# Substitutions in a nanobody modelled against an IrrE N-terminal-like protein

The target was an IrrE N-terminal-like domain-containing protein from Candidatus Pacearchaeota.

Target sequence, possibly one domain of the protein: MGVYQGYQIFMRHHGKVIPLSLQEGHSGFFEVIRSIDIIAIGVNESLTQPEKVKTIIHEFVHLGIEREHIFGDYNSNPFNNMDKNDFTRYEENVESLTQDIYNCQPRFVEHIMQRFLRKD

Starting nanobody, numbered sequentially along the chain: QVQLQESGGGLVQAGGSLRLSCAVSGITFSSSSMYWYRQAPGKQRELVAIITSKGLTLYADSAKGRFTISRDNTKNTVYLQMDNLKPEDTAVYYCNAEWRRTSYWGQGTQVTVSS

The two are predicted to dock like this:
């Protein structure tokens, strides 16, 4: 699954990256606001810039993998019905892909930083 | 049996403030997304603000910097603090909840801002 597919879906649906205060150890999440056709990514505002970029990439990976289910029924979404072992393996795969993209796709990393984590 | 009850509307002078409330029953409020919409005479209803179950907030451009949406999950209530009100904010304000892909609406509360 391509992180670029997640990025494309995010941008097609008026994507917003929103900093907010989250619990320690919780970096971010995505949320679909169907009534206004917006996908929002919440990012823990206490993170460093590199951590914020990785968090955004992490959510794009989720969106790419889950893309055919994020607008559908909650109960029929296979990603909401994983047992603990499947969920752990899934999250490990997402994190592995995130690290690879961060390390190996420097132009995309820079684009995310400039587009979503702007200063001034 | 879902009920959304708005309150706090009224007549206020330009530059003034109002706080709208919407009490919600019949759904799991803490897992709902809450919205404020408004409809001025002769205009289509427009989004004002959103607060999601996870606490994300979004505002229409006309509301940014002047309005604040908040929620209290212990009281099953969503609020809209409106500051520096202008005559163009005059409208009926509606509370809206989205829960399990169903949308629920309140009856509306009138806000009138005189110059």
């Amino acid at each position: 699954m391509g992180v670029y597919q997640g990025y494309q879906i995010f941008m097609r649906h008026h994507g917003k990256v929103i900093p907010l205060s989250l619990q320690e150890g919780h970096s971010g999440f995505f949320e679909v606001i169907r009534s206004i056709d917006i996908i929002a990514i919440g990012v823990n505002e206490s993170l460093t810039q590199p951590e914020k970029v990785k968090t955004i990439i992490h959510e794009f990976v989720h969106l790419g993998i889950e893309r055919e289910h994020i607008f559908g029924d909650y109960n029929s979404n296979p990603f909401n019905n994983m047992d603990k072992n499947d969920f752990t393996r899934y999250e490990e795969n997402v994190e592995s892909l995130t690290q690879d993209i961060y390390n190996c796709q420097p132009r995309f990393v820079e684009h995310i930083m400039q587009r979503f984590l702007r200063k001034d | 049996q879902v009920q959304l009850q708005e309150s706090g509307g009224g007549l206020v002078q330009a530059g003034g403030s109002l706080r709208l409330s919407c009490a919600v029953s019949g759904i799991t409020f803490s897992s709902s997304s809450m919205y404020w919409y408004r409809q001025a005479p002769g205009k289509q209803r427009e989004l004002v603000a959103i607060i999601t179950s996870k606490g994300l907030t979004l505002y229409a451009d006309s509301a940014k910097g002047r309005f604040t949406i908040s929620r209290d999950n212990t009281k099953n209530t969503v609020y809209l603090q409106m500051d520096n009100l202008k005559p163009e904010d005059t409208a009926v304000y509606y509370c809206n909840a989205e829960w399990r892909r169903t949308s629920y609406w309140g009856q509306g509360t009138q806000v009138t801002v005189s110059s």

All structures and outcomes were computed rather than measured, with each effect judged by comparing how a model rated the predicted interfaces.

## Round 1: Ser53Pro

Ser53Pro, in the binder's CDR2, left the ranking about the same, and the starting sequence remained the working design. The serine had only grazed the target's Glu31, so it had little contact to lose. The model could not place the proline variant reliably, which left its contacts unknown.

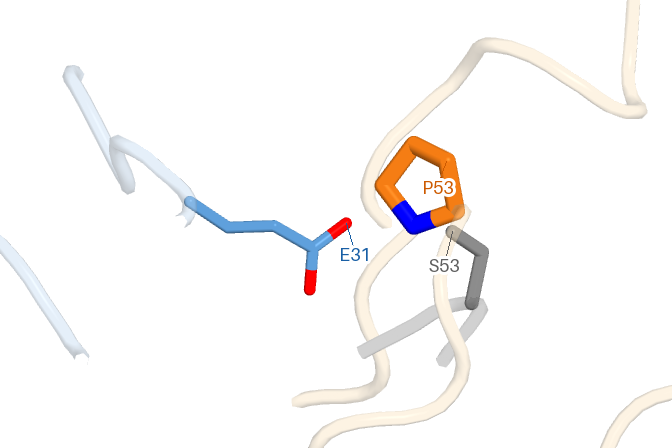
Ser53Pro beside the target's Glu31, with the old side chain in gray, the new one in orange and target residues in blue. Each close-up shows one of several predicted models, with close polar atoms joined by dashes; the discussion ignores those that don't recur across predictions.

## Round 2: Arg101Asp

With Arg101Asp in CDR3, the modelled interface improved, and the variant became the working design. The arginine had rested against the target's Arg34 and Asp73, bringing its positive charge close to that of Arg34. The aspartate lay against Asp73 and Tyr74 and formed a hydrogen bond to the backbone of Tyr74, while the binder's neighbouring Arg100 gained contact with that same tyrosine.

The substitution exchanged one pairing of like charges for another, since Asp101 now sat near the target's Asp73. Relief from Arg34 and the new hold on Tyr74 apparently outweighed that cost.

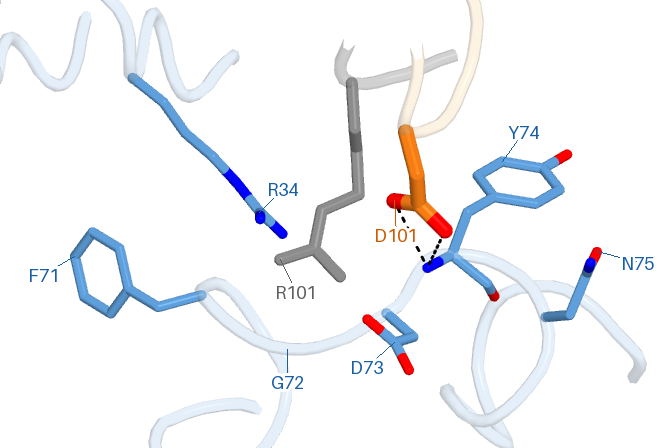
Arg101Asp with the target's Arg34, Asp73, Tyr74 and neighbouring residues.

## Round 3: Lys54Arg and Leu56Ile

Two CDR2 substitutions, Lys54Arg and Leu56Ile, were together predicted to improve binding, and both entered the working design. Arg54 kept the lysine's contacts with the target's Phe29 and Glu31 and added a hydrogen bond from its own backbone to Glu31. Ile56 still touched the target's Ile18 and Phe29 but exchanged Leu20 for Ala40.

Both changes preserved the chemistry while altering the shape. Arginine ends in a broad, flat charged group, and isoleucine branches closer to the backbone than leucine. Either might have fitted these target strands better, and the gain could not be divided between them.

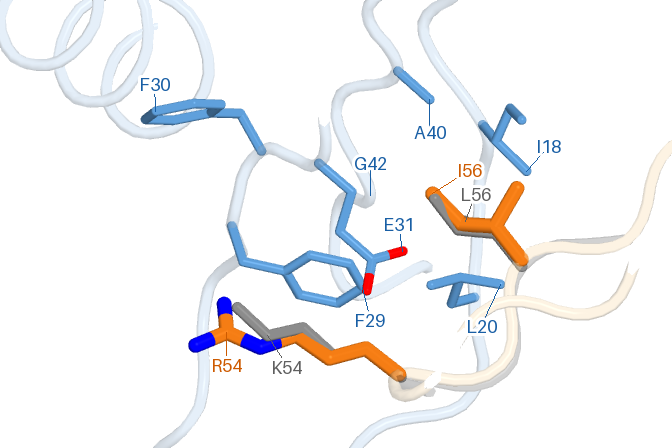
Lys54Arg and Leu56Ile against the target's Ile18, Leu20, Phe29, Glu31 and Ala40.

## Round 4: Leu58Asp

Leu58Asp, also in CDR2, ranked far worse and was discarded. In the working design, the leucine had leaned on the target's Lys16, whereas the variant had no dependable binding arrangement. An aspartate might seem a natural partner for lysine, but much of a lysine side chain is hydrocarbon, and the surrounding target surface was rich in isoleucines. A short, charged group probably suited this greasy setting poorly.

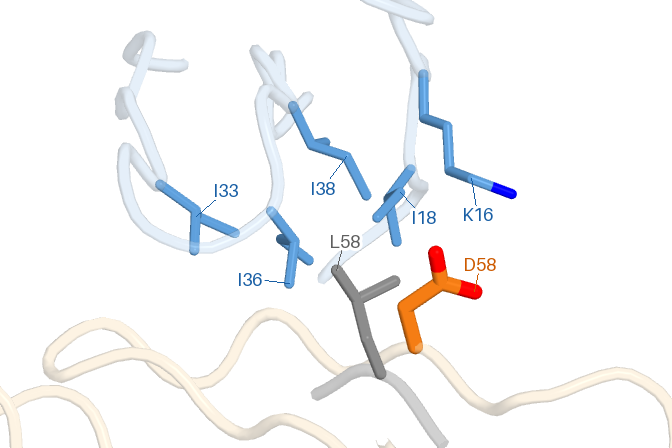
Leu58Asp near the target's Lys16, Ile18, Ile33, Ile36 and Ile38.

## Round 5: Leu58Met

The Leu58Met variant was about as likely to bind as the working design, by the model, so leucine stayed. Methionine reached the target's Ile33 and Ile38 in place of Lys16. Set beside the aspartate result, this suggested that hydrophobic character mattered more at position 58 than any particular partner.

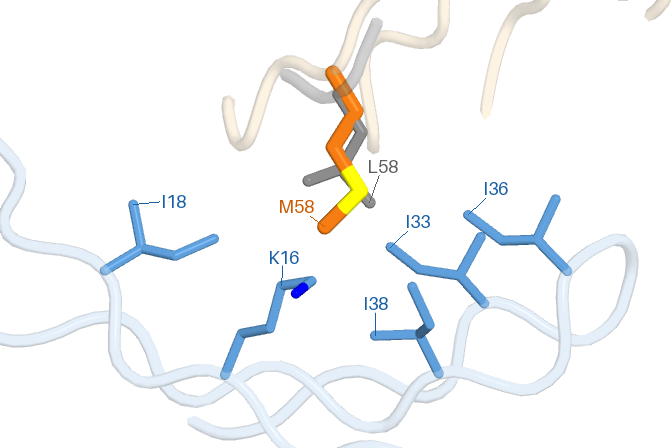
Leu58Met near the target's Lys16, Ile33, Ile36 and Ile38.

## Round 6: Arg54His

The modelled interface deteriorated sharply with Arg54His, and the substitution was dropped. Arginine had lain along the target's Phe29 and Glu31, with its backbone hydrogen-bonded to the glutamate. No trustworthy placement emerged for the histidine variant. Histidine is shorter and mostly uncharged at neutral pH, so it probably could not match arginine's reach along an aromatic ring or its attraction to an acidic neighbour.

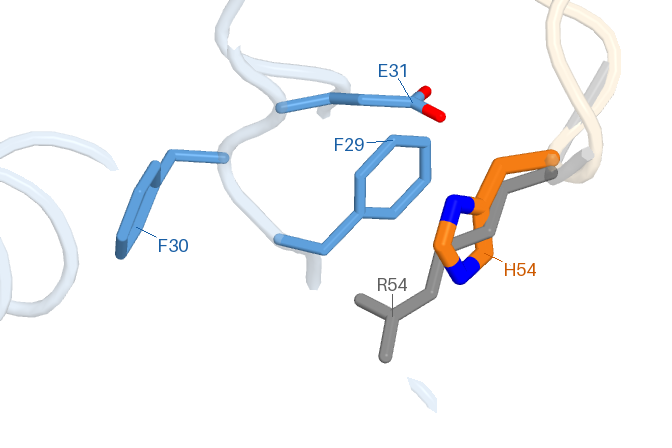
Arg54His beside the target's Phe29, Phe30 and Glu31.

## Round 7: Ile56Leu and Arg100Asn

Combining Ile56Leu in CDR2 with Arg100Asn in CDR3 gave a design expected to be a weaker binder, and neither was kept. Leu56 retained the isoleucine's contacts with the target's Ile18, Phe29 and Ala40 and added Leu20. Asn100 gave up the arginine's contact with the target's Tyr74 and merely brushed Asn75. Elsewhere in the binder, Asp101 stopped resting against Tyr74, and Arg54 lost its backbone hydrogen bond to Glu31.

The extra hydrophobic contact was therefore not enough to make the pair favorable. A looser hold on Tyr74 was a plausible cause of the decline, although a shift in CDR2 could also have contributed.

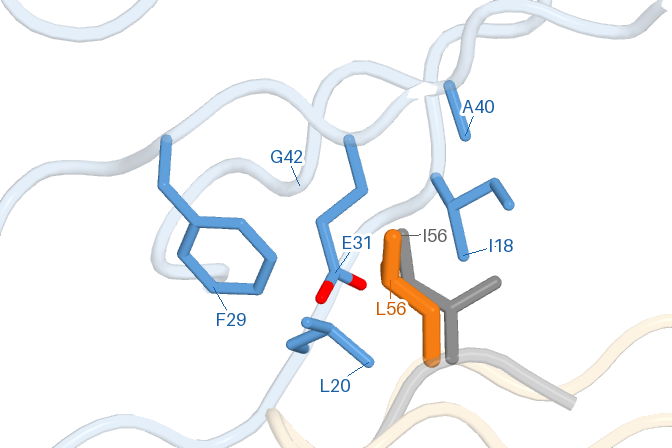
Ile56Leu among the target's Ile18, Leu20, Phe29 and Ala40.

## Round 8: Arg54Lys and Arg100Tyr

Arg54Lys together with Arg100Tyr was predicted to impair binding severely, and the working design kept both arginines. Arg54 had engaged the target's Phe29 and Glu31, and Arg100 its Tyr74, but the model found no convincing fit for the double variant. Lysine had been accommodated at position 54 in the starting design, which cast some suspicion on the bulky, less flexible tyrosine. The surrounding sequence had since changed, however, and neither substitution was tested alone.

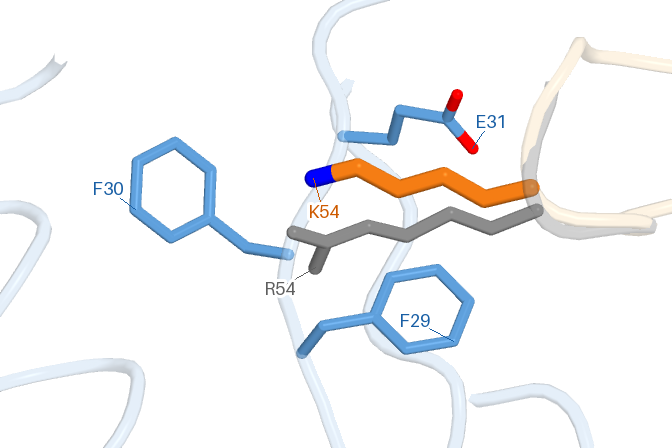
Arg54Lys beside the target's Phe29, Phe30 and Glu31.

## Round 9: Ser53Tyr

Ser53Tyr made the nanobody far less likely to bind, by the model, and was rejected. By this stage the binder's Ser53 formed a hydrogen bond to the target's Glu31, while the tyrosine variant could not be positioned with any certainty. Both residues carry a hydroxyl, but tyrosine holds it at the far end of a large ring, which may have crowded the approach of CDR2 to the target strand.

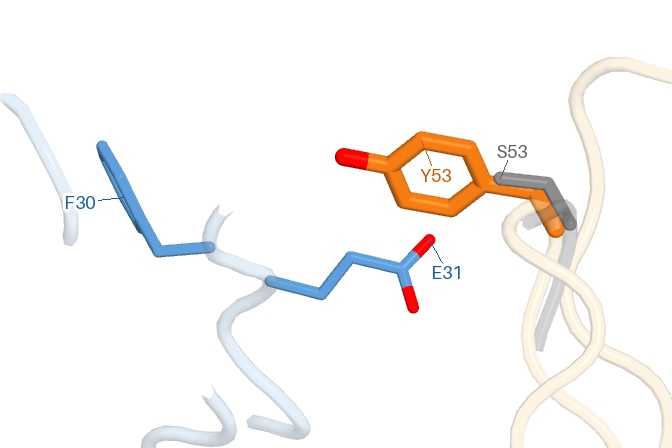
Ser53Tyr, laid onto the earlier design's pose, near the target's Phe30 and Glu31.

## Round 10: Ser53Asn

Ser53Asn made no appreciable difference to the modelled interface, and serine was retained. The hydrogen bond to the target's Glu31 gave way to a glancing contact. That bond thus appeared dispensable, which pointed to bulk as the likelier problem with tyrosine.

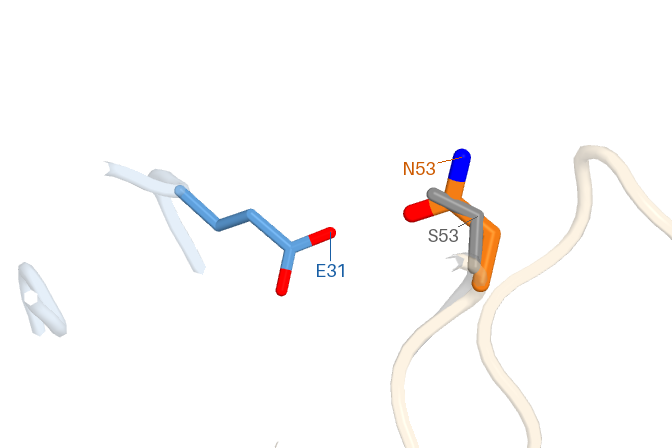
Ser53Asn beside the target's Glu31.

## Round 11: Thr57Pro

The variant carrying Thr57Pro in CDR2 ranked worse and was set aside. Threonine had made no consistent contact with the target, and proline only skimmed its Ile18 and Leu20. The losses appeared in CDR3, where Arg100 left the target's Tyr74, and Asp101 lost both its close contact with Asp73 and its hydrogen bond to the Tyr74 backbone. Proline restricts the backbone and lacks an amide hydrogen, so it may have reshaped this stretch enough to tilt the whole nanobody.

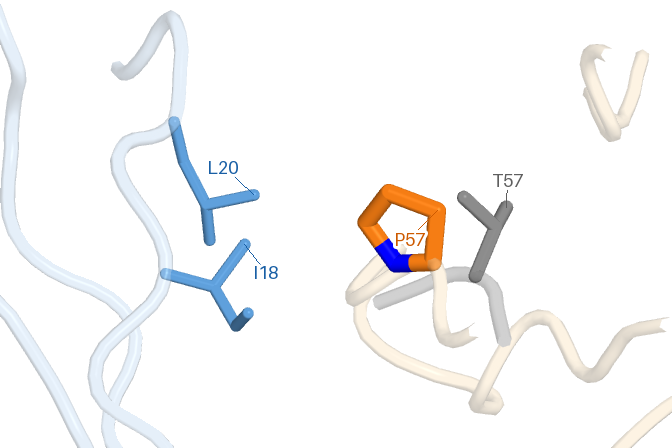
Thr57Pro near the target's Ile18 and Leu20.

## Round 12: Ser33Thr

Ser33Thr, in the binder's CDR1, was predicted to improve binding and joined the working design. Neither serine nor threonine touched the target consistently, but the binder's Glu98 gained a contact with the target's Arg34. The added methyl group may have steadied the neighbouring loops, though the contacts offered no direct explanation.

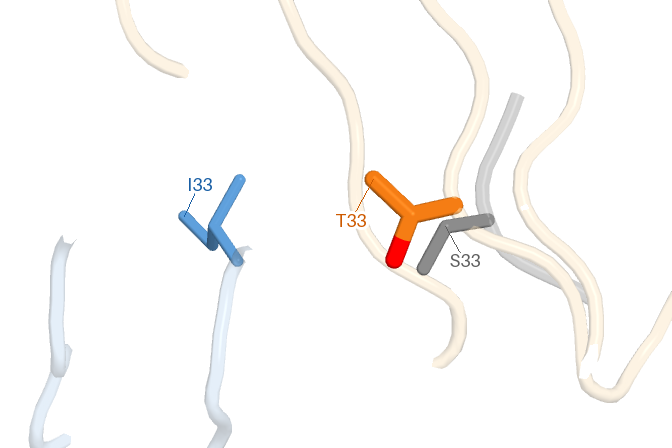
The binder's Ser33Thr substitution near the target's Ile33.

## Round 13: Asn96Asp

After Asn96Asp in CDR3, the ranking was essentially unchanged, and asparagine stayed. It had had no regular partner on the target, and the similarly sized aspartate made only a faint contact with the target's Ser35. The new charge seemed too peripheral to matter.

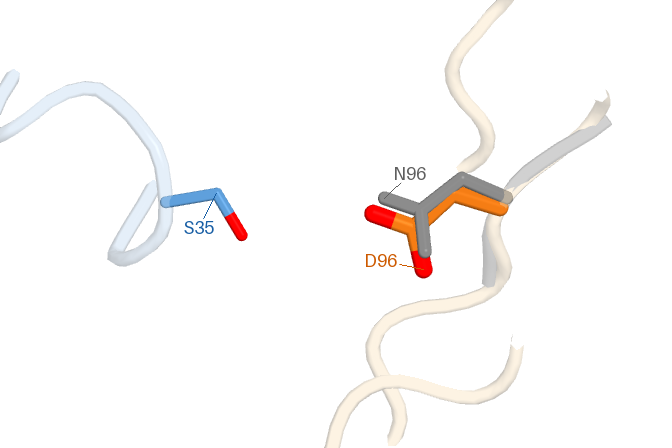
Asn96Asp near the target's Ser35.

## Round 14: Ser53Pro

Ser53Pro, now made in the updated working design, improved the modelled interface and was carried forward. Proline gave up the serine's hydrogen bond to the target's Glu31 and kept only a light touch there. The adjacent Arg54, however, gained a salt bridge with Glu31 and a hydrogen bond to the backbone of the target's Phe30.

Proline may have held the CDR2 turn in a shape that presented the arginine well. In round 1, when the same substitution brought no gain, position 54 had been lysine. That difference offered a plausible reason for the contrast, although other positions had changed too.

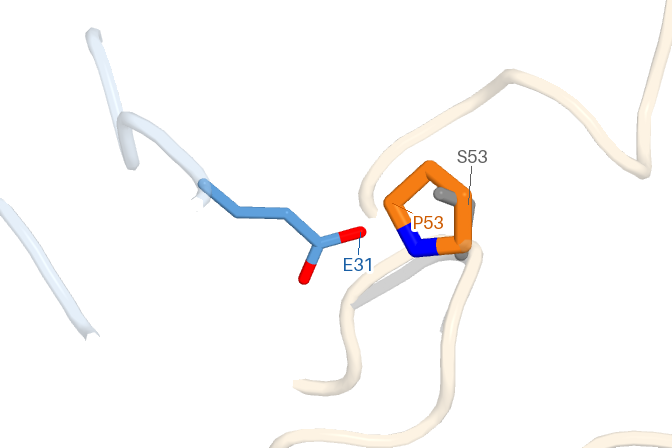
Ser53Pro beside the target's Glu31.

## Round 15: Tyr35Glu

Tyr35Glu in CDR1 produced a design expected to be a stronger binder, and it became the working design. The tyrosine had lain against the target's Ile33 and Ser35 and hydrogen-bonded to that serine. Glutamate preserved only the hydrogen bond. The binder's framework Leu47 also lost contact with the target's Ile36, as did Leu58 with Ile38 and Glu98 with Arg34.

These losses did not explain the improvement. A carboxylate is a good acceptor for a serine hydroxyl, and its charge may have suited the loop bearing the target's Arg34, but no salt bridge appeared.

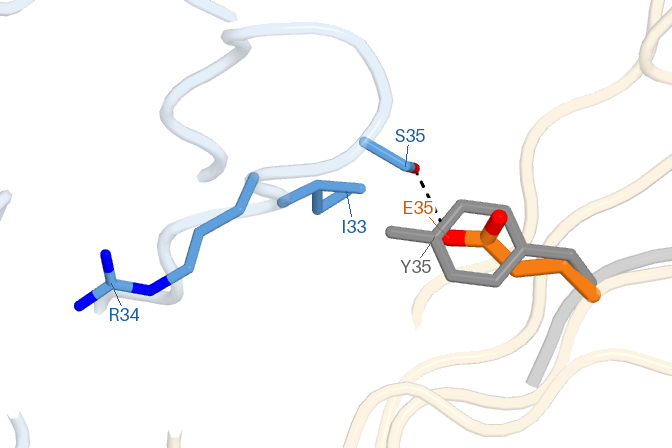
The binder's Tyr35Glu substitution beside the target's Ile33, Arg34 and Ser35.

## Round 16: Glu35Arg and Arg54Tyr

The pair Glu35Arg and Arg54Tyr ranked far worse, and both were discarded. Glu35 had bonded to the target's Ser35, and Arg54 to Phe30 and Glu31, whereas the variant settled into no reliable arrangement. Tyrosine could not supply the salt bridge to Glu31, and the new arginine may have been repelled by the target's Arg34. Either change, or both, could have caused the decline.

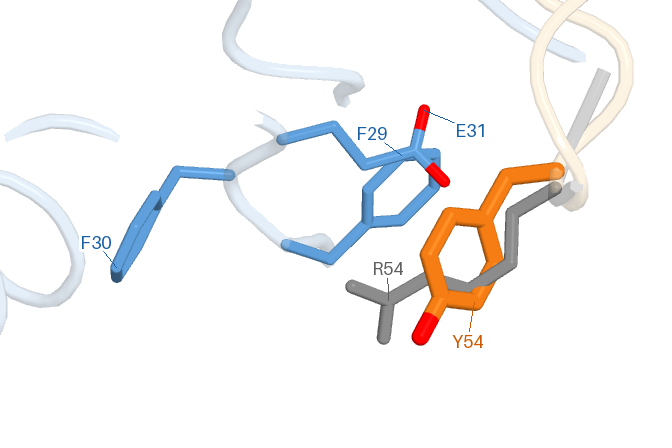
Arg54Tyr, laid onto the earlier design's pose, beside the target's Phe29, Phe30 and Glu31.

## The design with Ser33Thr, Tyr35Glu, Ser53Pro, Lys54Arg, Leu56Ile and Arg101Asp

The working design from round 15 was the best overall. It ranked far better than the starting nanobody, and its interface was predicted with confidence.

Final sequence: QVQLQESGGGLVQAGGSLRLSCAVSGITFSSSTMEWYRQAPGKQRELVAIITPRGITLYADSAKGRFTISRDNTKNTVYLQMDNLKPEDTAVYYCNAEWRDTSYWGQGTQVTVSS

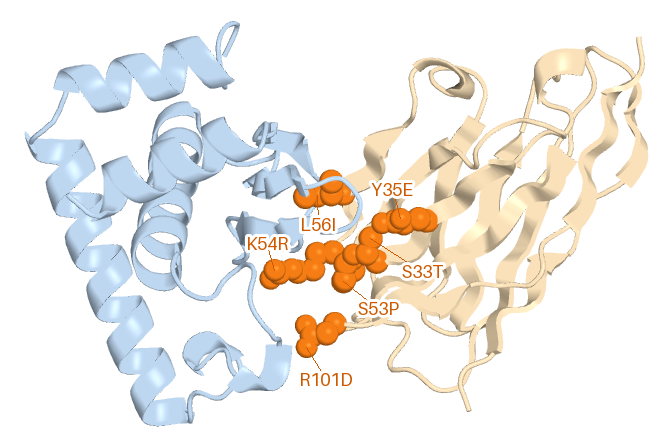
The whole final complex, with the target in pale blue, the binder in pale orange and the side chains that differ from the start as orange spheres.

## What the predictions favored against this target

The predictions favored a CDR2 that matched the mixed chemistry of the target's strands. The binder's Arg54 lay along Phe29 and bonded to Phe30 and Glu31, with proline preferred just before it. Thr52 also hydrogen-bonded to Glu31. Hydrophobic side chains covered the rest, with Ile50 on the target's Ile33 and Ile36, Ile56 on Ile18, Phe29 and Ala40, and Leu58 on Lys16. Positions 50 and 52 were never varied, so their importance was inferred from contacts alone.

Outside CDR2, the model preferred glutamate at binder position 35, hydrogen-bonded to the target's Ser35, and threonine at binder position 33, apparently for an indirect effect. In CDR3, it favored aspartate at 101 bonded to the backbone of the target's Tyr74, with Arg100 resting against the same residue.

The predictions argued against a large ring at binder position 53, histidine at 54, proline at 57, aspartate at 58 and arginine at 101, near the target's Arg34. Every variant that replaced Arg54 or Arg100 ranked worse, although Arg100 was only ever changed alongside another residue.